Interviewer: How does the starting design, a 75-residue minibinder, sit on murein DD-endopeptidase MepM from Nitrososphaerota?

Target: MSSKNSYSLPILKRLITRIDRTSSPAHVGKLKNAVDFLAPIGTPVLAAAEGVVTYVEDRYNIGGPDFSYQKFSNFIVLRHSNDEFSRYDHLNCQSSKVKVNQRVRCGEHIANVGMTGFTFVPHLHFQVFVFTGPNIWVDYVTLAISFVEDV

Starting binder: QKYVLYEDLTAKQKKLFIKLLKSMIDGDPKAAKADAKALAKQLRKDGDNIEAANIENMYKIYKKDGGEHNLDGIF

The two are predicted to dock like this:
């Protein structure tokens, strides 16, 4: 199932080291449509479409290849048109530039790439999803992302 | 070492690891338990006993930390 909205790249194209849709072993099941953007720690993360901030976590400074770190991923969630949401994971500690309920424009700088949570390399985990029920942590499916520009 | 490096796994071990990740991500704790057991068994059969213990600990953490509730941001 593909997204109804079109999305811009969440990192400036010239700053992306590699775009990965298939190499991560975790892009399976509900996460199968997630996209990894490899980029250095500190790289600006941009809102992929206009929307409203629904969740911000940026307090953790813990990350690496230990599974016990999975609960320490920093992330932002945006609500967009058509009840589609985008999620931006592994964000750098205290790098959020936005607060819950803030409106953002497409391309607005919202945080920075980090290595927080369960991850092996600096990158942005990016996904577009819809909710399927009331539990925001499990009741969702990722959409195949329609990018404005070929990636 | 407290963790398993995916790229160091054999092809058979990689398939079992992906299966385990899928059952954890999809919030199927019964399948996740079985998949962790199967991967740990294969790792021990292959002489990778430390890795097998790390997979068993990975499942234990998954179960303890909420299973179905906090799997966004894995990788």
């Amino acid at each position: 199932m593909s997204s109804k909205n079109s999305y811009s790249l969440p990192i400036l194209k010239r700053l992306i080291t590699r775009i990965d849709r298939t190499s991560s072993p975790a892009h399976v099941g509900k996460l199968k449509n997630a996209v990894d953007f490899l980029a250095p720690i500190g790289t600006p993360v941009l809102a992929a479409a206009e929307g409203v901030v629904t969740y911000v976590e940026d307090r953790y400074n813990i990350g690496g290849p230990d599974f016990s770190y999975q609960k320490f991923s920093n992330f932002i969630v945006l609500r967009h048109s058509n009840d589609e949401f985008s999620r931006y994971d592994h964000l750098n500690c205290q790098s959020s530039k936005v607060k819950v309920n803030q409106r953002v424009r497409c391309g607005e700088h919202i945080a920075n790439v980090g290595m927080t949570g369960f991850t092996f390399v600096p990158h942005l985990h990016f996904q577009v999803f819809v909710f399927t029920g009331p539990n925001i942590w499990v009741d969702y499916v990722t959409l195949a992302i329609s990018f404005v520009e070929d990636v | 070492q407290k963790y398993v490096l995916y790229e160091d796994l054999t092809a058979k071990q990689k398939k079992l690891f992906i299966k385990l990740l899928k059952s954890m991500i999809d919030g199927d704790p019964k399948a996740a338990k079985a998949d962790a057991k199967a991967l740990a068994k294969q790792l021990r059969k292959d002489g990778d006993n430390i890795e097998a213990a790390n997979i068993e600990n990975m499942y234990k953490i998954y179960k303890k930390d909420g299973g179905e509730h906090n799997l966004d941001g894995i990788f």

Designer: Its first helix lies against the target's P25–L31 loop, its third helix covers target F67, and its tail reaches target R87, F118 and F120. All structures and outcomes here are computed, with no measured affinities behind them.

Interviewer: Is the first round, N70D/F75A, beneficial, detrimental or neutral?

Designer: Detrimental, by prediction, and no reliable pose emerges. Binder N70 only grazes the target, but binder F75 nestles among target P25, A26, F118 and F120. Losing that ring is a plausible cause, though the mutations come together.

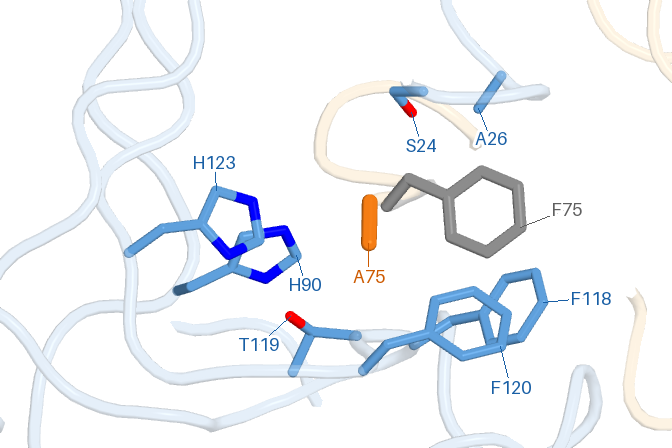
F75A near target A26, F118 and F120, with the old side chain gray, the new orange and target residues blue. Each close-up shows one of several predicted models, with close polar atoms joined by dashes; a bond that most other predictions lack is treated as absent in the text.

Interviewer: What happens to binding with N70D/D72S?

Designer: Predicted binding increases greatly, making this the parent sequence. The salt bridge to target R87 moves from binder position 72 to D70, which also lies against target W137. Binder S72 keeps the hydrogen bond to target Y140 and adds others to target Q127 and Q70. The pair seems to place the charge better while leaving a small polar group at 72.

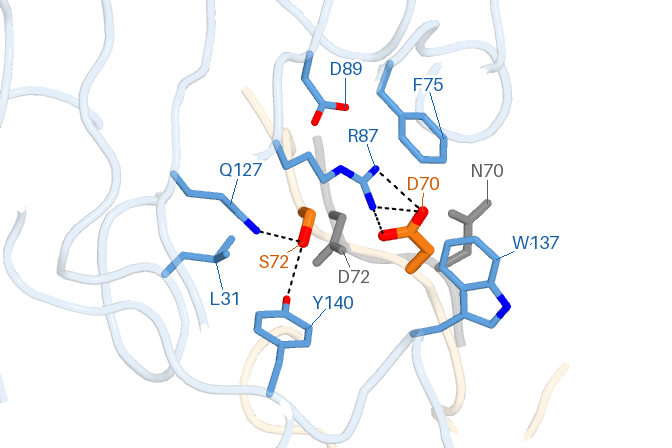
N70D/D72S beside target R87, Q127, W137 and Y140.

Interviewer: Does Y6F/K30D make a better binder?

Designer: No, a worse one in the prediction. Either ring at binder position 6 rests on target P25, and binder position 30 has no lasting contact before or after. The contacts don't explain the decline.

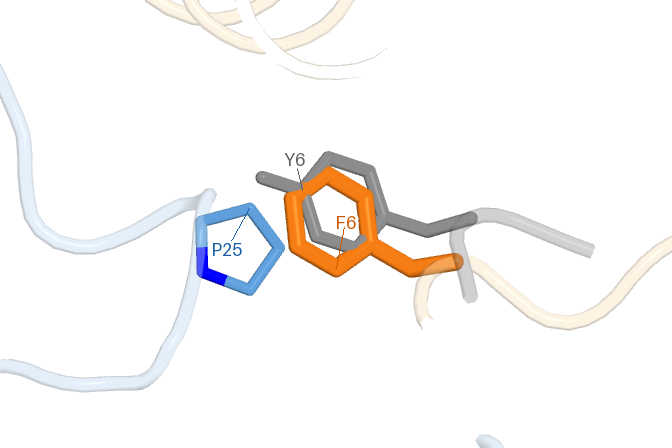
Y6F beside target P25.

Interviewer: Is A31G/H69M a help, a hindrance or neither?

Designer: A predicted help, and both join the parent sequence. Binder H69 merely brushes target W137 and V138, whereas methionine settles against target F67 and Q70. Its flexible, nonpolar chain probably suits that aromatic surface, though binder G31, off the interface, may contribute.

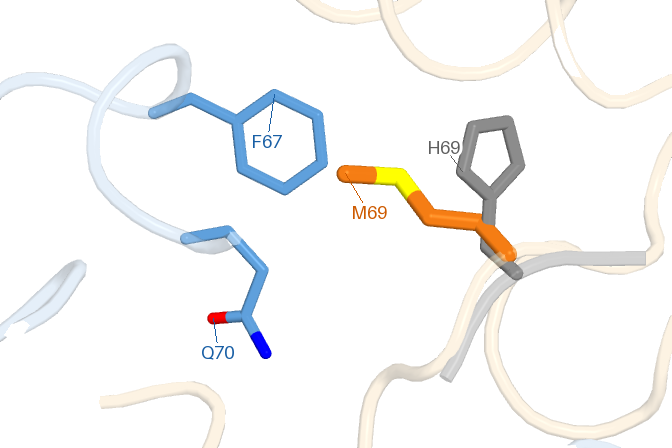
H69M beside target F67 and Q70.

Interviewer: Does L5K/I74F improve or worsen binding?

Designer: It worsens modelled binding. Lysine gives up binder L5's hydrophobic contact with target F120. Binder F74 trades target Q70 for target A26, and neighboring binder F75 loses its backbone hydrogen bond to target H123, perhaps because the larger ring shifts the tail.

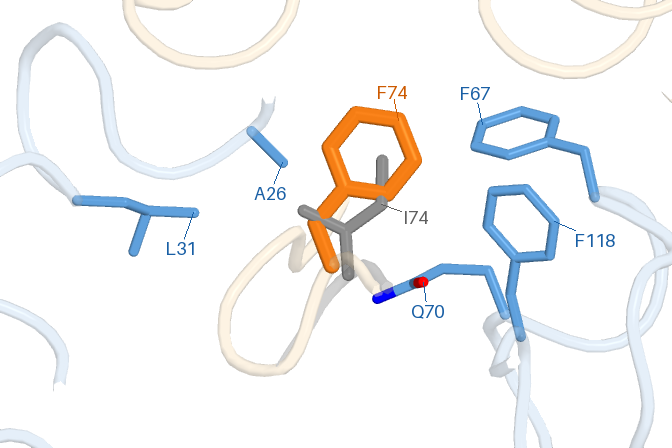
I74F among target A26, F67, Q70 and F118.

Interviewer: Which label fits I18V/N57K?

Designer: Neutral, as computed, so the parent sequence stays. The shorter valine still reaches target P25, and binder K57 gains a salt bridge to target D66. An added charge pair need not pay off, possibly because water competes for both partners.

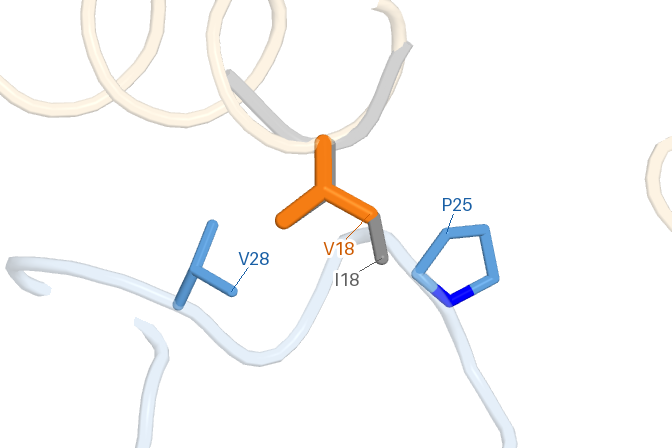
I18V near target P25 and V28.

Interviewer: How does binding respond to G73D/F75V?

Designer: It is predicted to fall sharply, with no dependable pose. Binder G73's backbone hydrogen-bonds to target H90 and H125, where aspartate may not fit. Valine also lacks the ring that spans target F118 and F120. Either could be responsible.

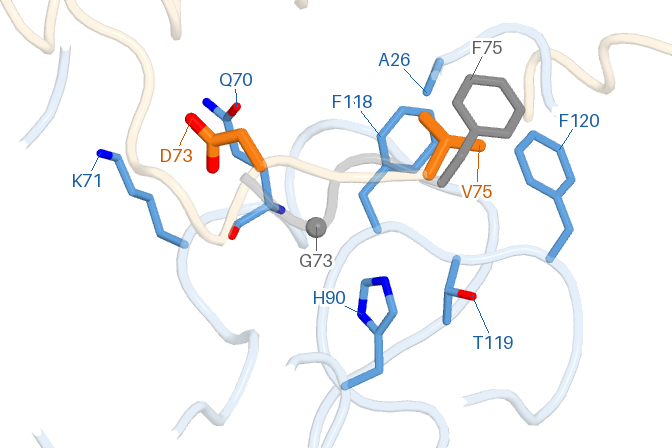
G73D/F75V near target H90, F118 and F120.

Interviewer: Is the binder better with I25Y/D26G?

Designer: No, it is predicted to be far worse, and its placement becomes uncertain. Binder I25 fits against target A26, K30 and L31, while binder D26 hydrogen-bonds to target K30's backbone. Tyrosine may crowd that loop, and glycine removes the bonding side chain and could loosen the helix.

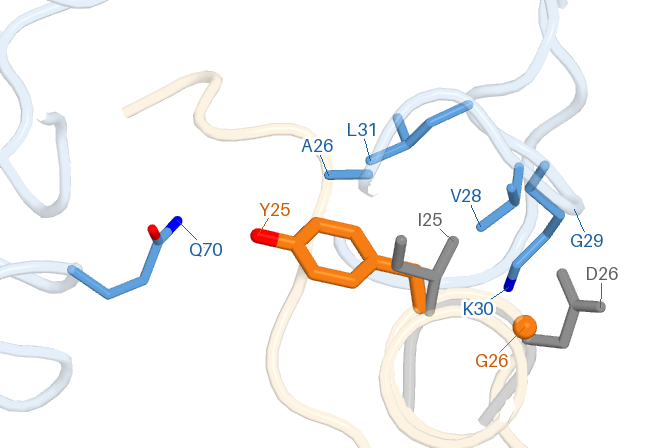
I25Y/D26G, overlaid on the earlier pose, beside target A26, K30 and L31.

Interviewer: What's your verdict on K2N/G27A?

Designer: A help, the predictions say, and both enter the parent sequence. Neither old residue has a steady contact. Now binder A27 touches target V138, and binder N2 and V4 pair backbone to backbone with target F67 and P65, respectively. Binder L5 leaves target F120, but the new pairing may outweigh that.

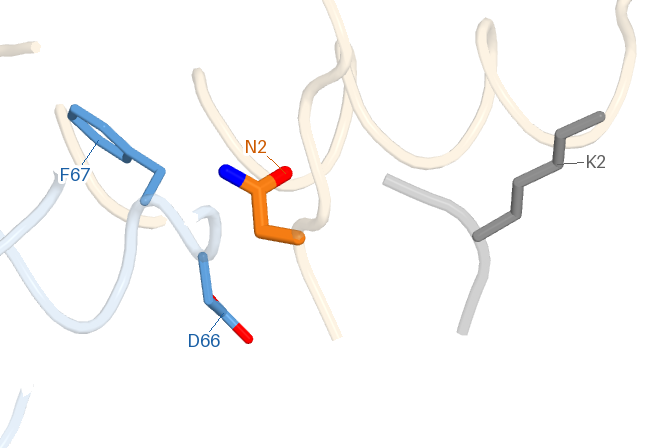
K2N beside target D66 and F67, with the old binder overlaid on the new pose.

Interviewer: Does Q1D/I25Q strengthen or weaken binding?

Designer: It greatly weakens predicted binding. Binder position 1 has little contact to lose. Glutamine at 25 hydrogen-bonds to target A26's backbone but retains only target L31 as a packing partner, and binder N2 and A27 lose their contacts. A polar bond seems a poor substitute for isoleucine's fit.

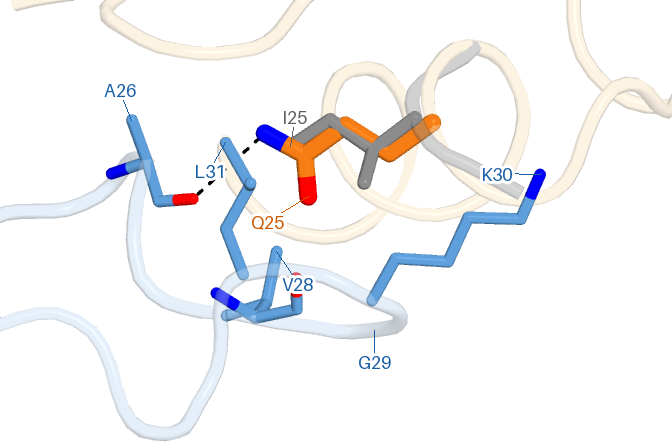
I25Q beside target A26, K30 and L31.

Interviewer: How would you label V4I/Y6G?

Designer: Detrimental, as modelled. Binder V4 bonds to target P65's backbone and leans on target F118, whereas isoleucine only skims target F120. Glycine removes the ring resting on target P25. Together they appear to loosen the binder's N-terminal segment.

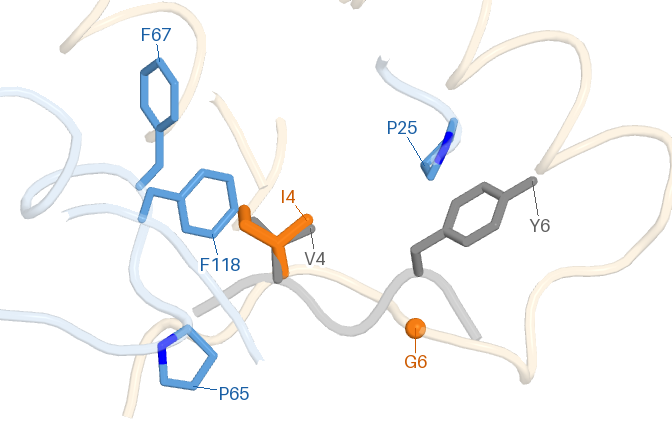
V4I/Y6G near target P25, P65 and F118.

Interviewer: What does D70N/S72P do to binding?

Designer: Computed binding drops steeply. Asparagine stays against target W137 but forfeits the salt bridge to target R87. Proline contacts target A26, L31 and F118 instead of hydrogen-bonding to target Q127 and Y140. Nonpolar contact apparently doesn't replace that polar network.

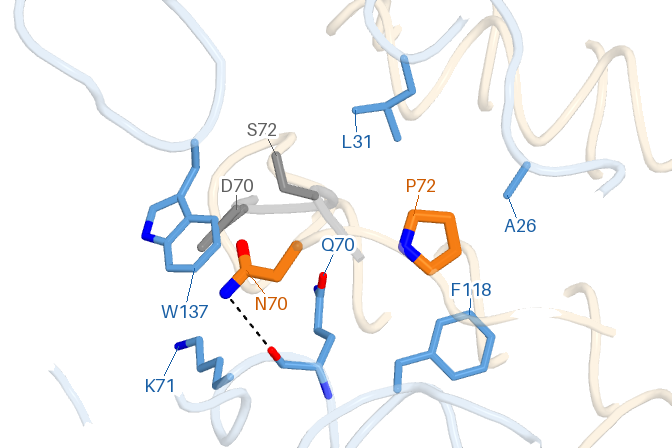
D70N/S72P near target L31, F118 and W137, with the old binder overlaid on the new pose.

Interviewer: Does N49D/E68L give a better binder?

Designer: No, a worse one is expected. Binder position 49 stays off the interface. At 68, a hydrogen bond to target N135 gives way to contact with target V138, which suggests the polar interaction is worth more, although N49D could act indirectly.

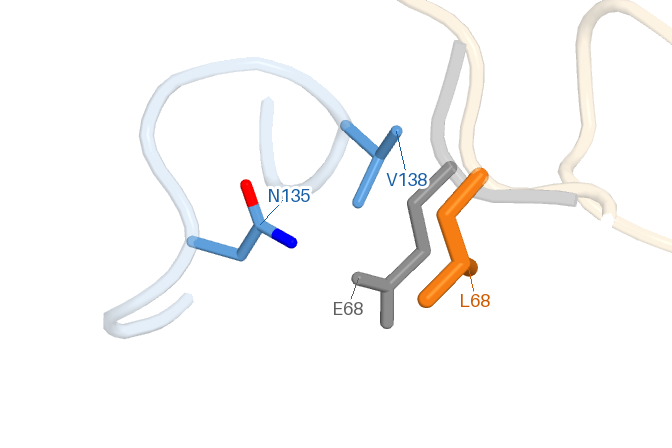
E68L beside target N135 and V138.

Interviewer: Does L21E/K22R help or hinder?

Designer: It is a major predicted hindrance, leaving no trustworthy pose. Binder L21 covers target P25 and A26, and binder K22 lies along target V28 and G29. Arginine preserves the charge, so glutamate on a nonpolar patch is the likelier problem.

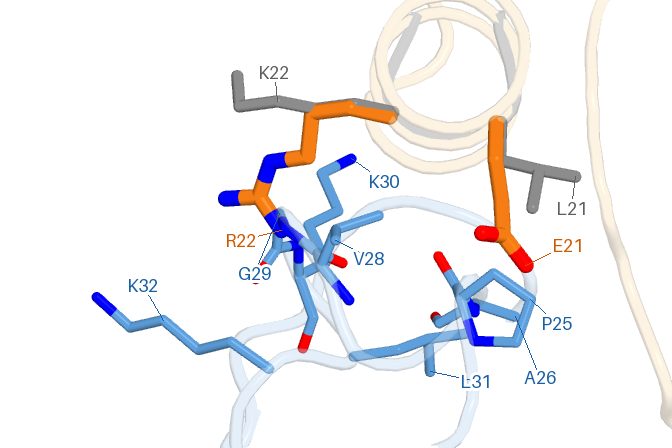
L21E/K22R, overlaid on the earlier pose, near target P25, A26, V28 and G29.

Interviewer: Does binding improve or worsen with D26Y/S72D?

Designer: It worsens severely in the prediction, with no settled pose. Tyrosine replaces the aspartate that bonds to target K30's backbone. The starting design accommodates D72, but with binder D70 present, two acids may now compete near target R87.

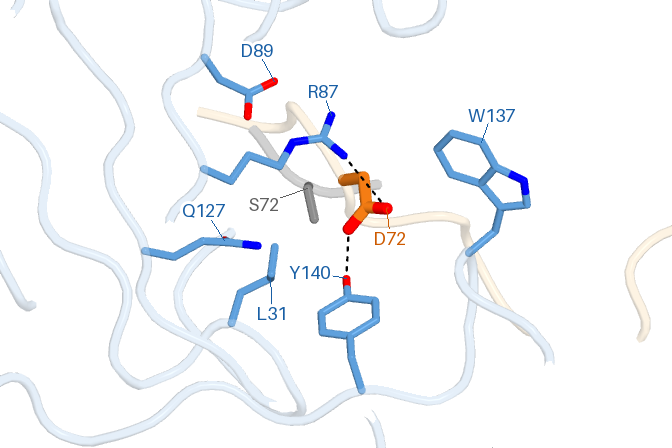
S72D near target R87, D89, Q127 and Y140.

Interviewer: Beneficial, detrimental or neutral for I25W/M69H?

Designer: Strongly detrimental by prediction, and the binder can't be placed reliably. Tryptophan may be too bulky for isoleucine's spot against target A26, K30 and L31. Histidine replaces the methionine touching target F67, but earlier designs dock with it, which points toward I25W.

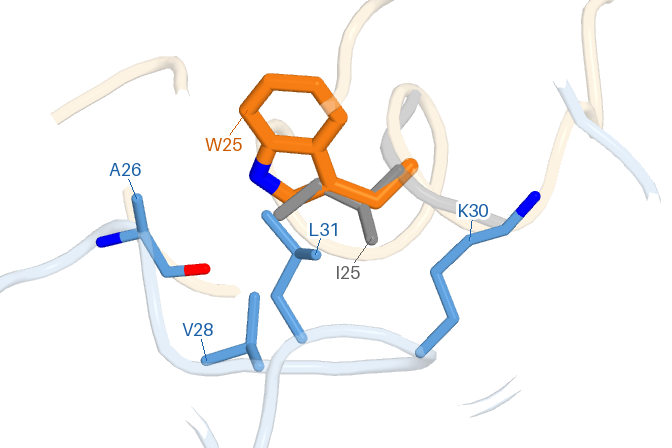
I25W beside target A26, K30 and L31.

Interviewer: Where does E68K/D70P take binding?

Designer: Far down, as computed. Lysine loses the hydrogen bond to target N135, and proline loses both the salt bridge to target R87 and a backbone bond to target Q70. The binder's N-terminal pairing also disappears. Removing both acids probably undermines the tail's hold.

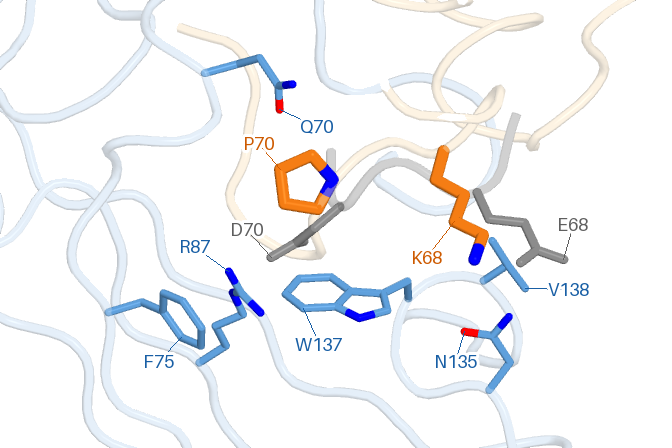
E68K/D70P near target Q70, R87, N135 and W137.

Interviewer: Which design comes out best overall?

Designer: The one carrying K2N/G27A/A31G/H69M/N70D/D72S. It is predicted to be far better than the start, with a confidently modelled interface.

Final binder: QNYVLYEDLTAKQKKLFIKLLKSMIDADPKGAKADAKALAKQLRKDGDNIEAANIENMYKIYKKDGGEMDLSGIF

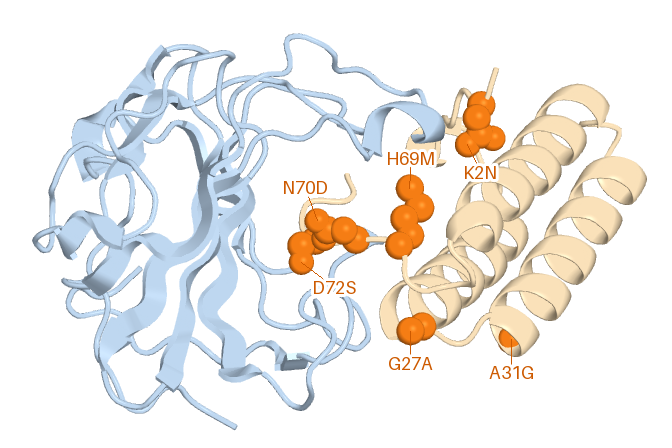
The final complex, with the target pale blue, the binder pale orange and side chains that differ from the start as orange spheres.

Interviewer: So what does this target want from a binder?

Designer: Paired mutations make single-position lessons tentative, but the predictions favor a tail with mixed chemistry. That means glutamate at 68 for target N135, methionine at 69 for target F67, aspartate at 70 for target R87, and serine at 72 for target Q127 and Y140. Binder G73, I74 and an aromatic F75 complete the fit around target F118.

They also favor aliphatic side chains at binder positions 21 and 25 against the target's P25–L31 loop, with binder D26 bonding to its backbone. At the binder's N-terminus, N2 and V4 pair with the target backbone while Y6 covers target P25. They argue against charge at binder position 21, bulky aromatics or glutamine at 25, proline at 70 or 72, acids at both of those positions, and shrinking the ring at 75.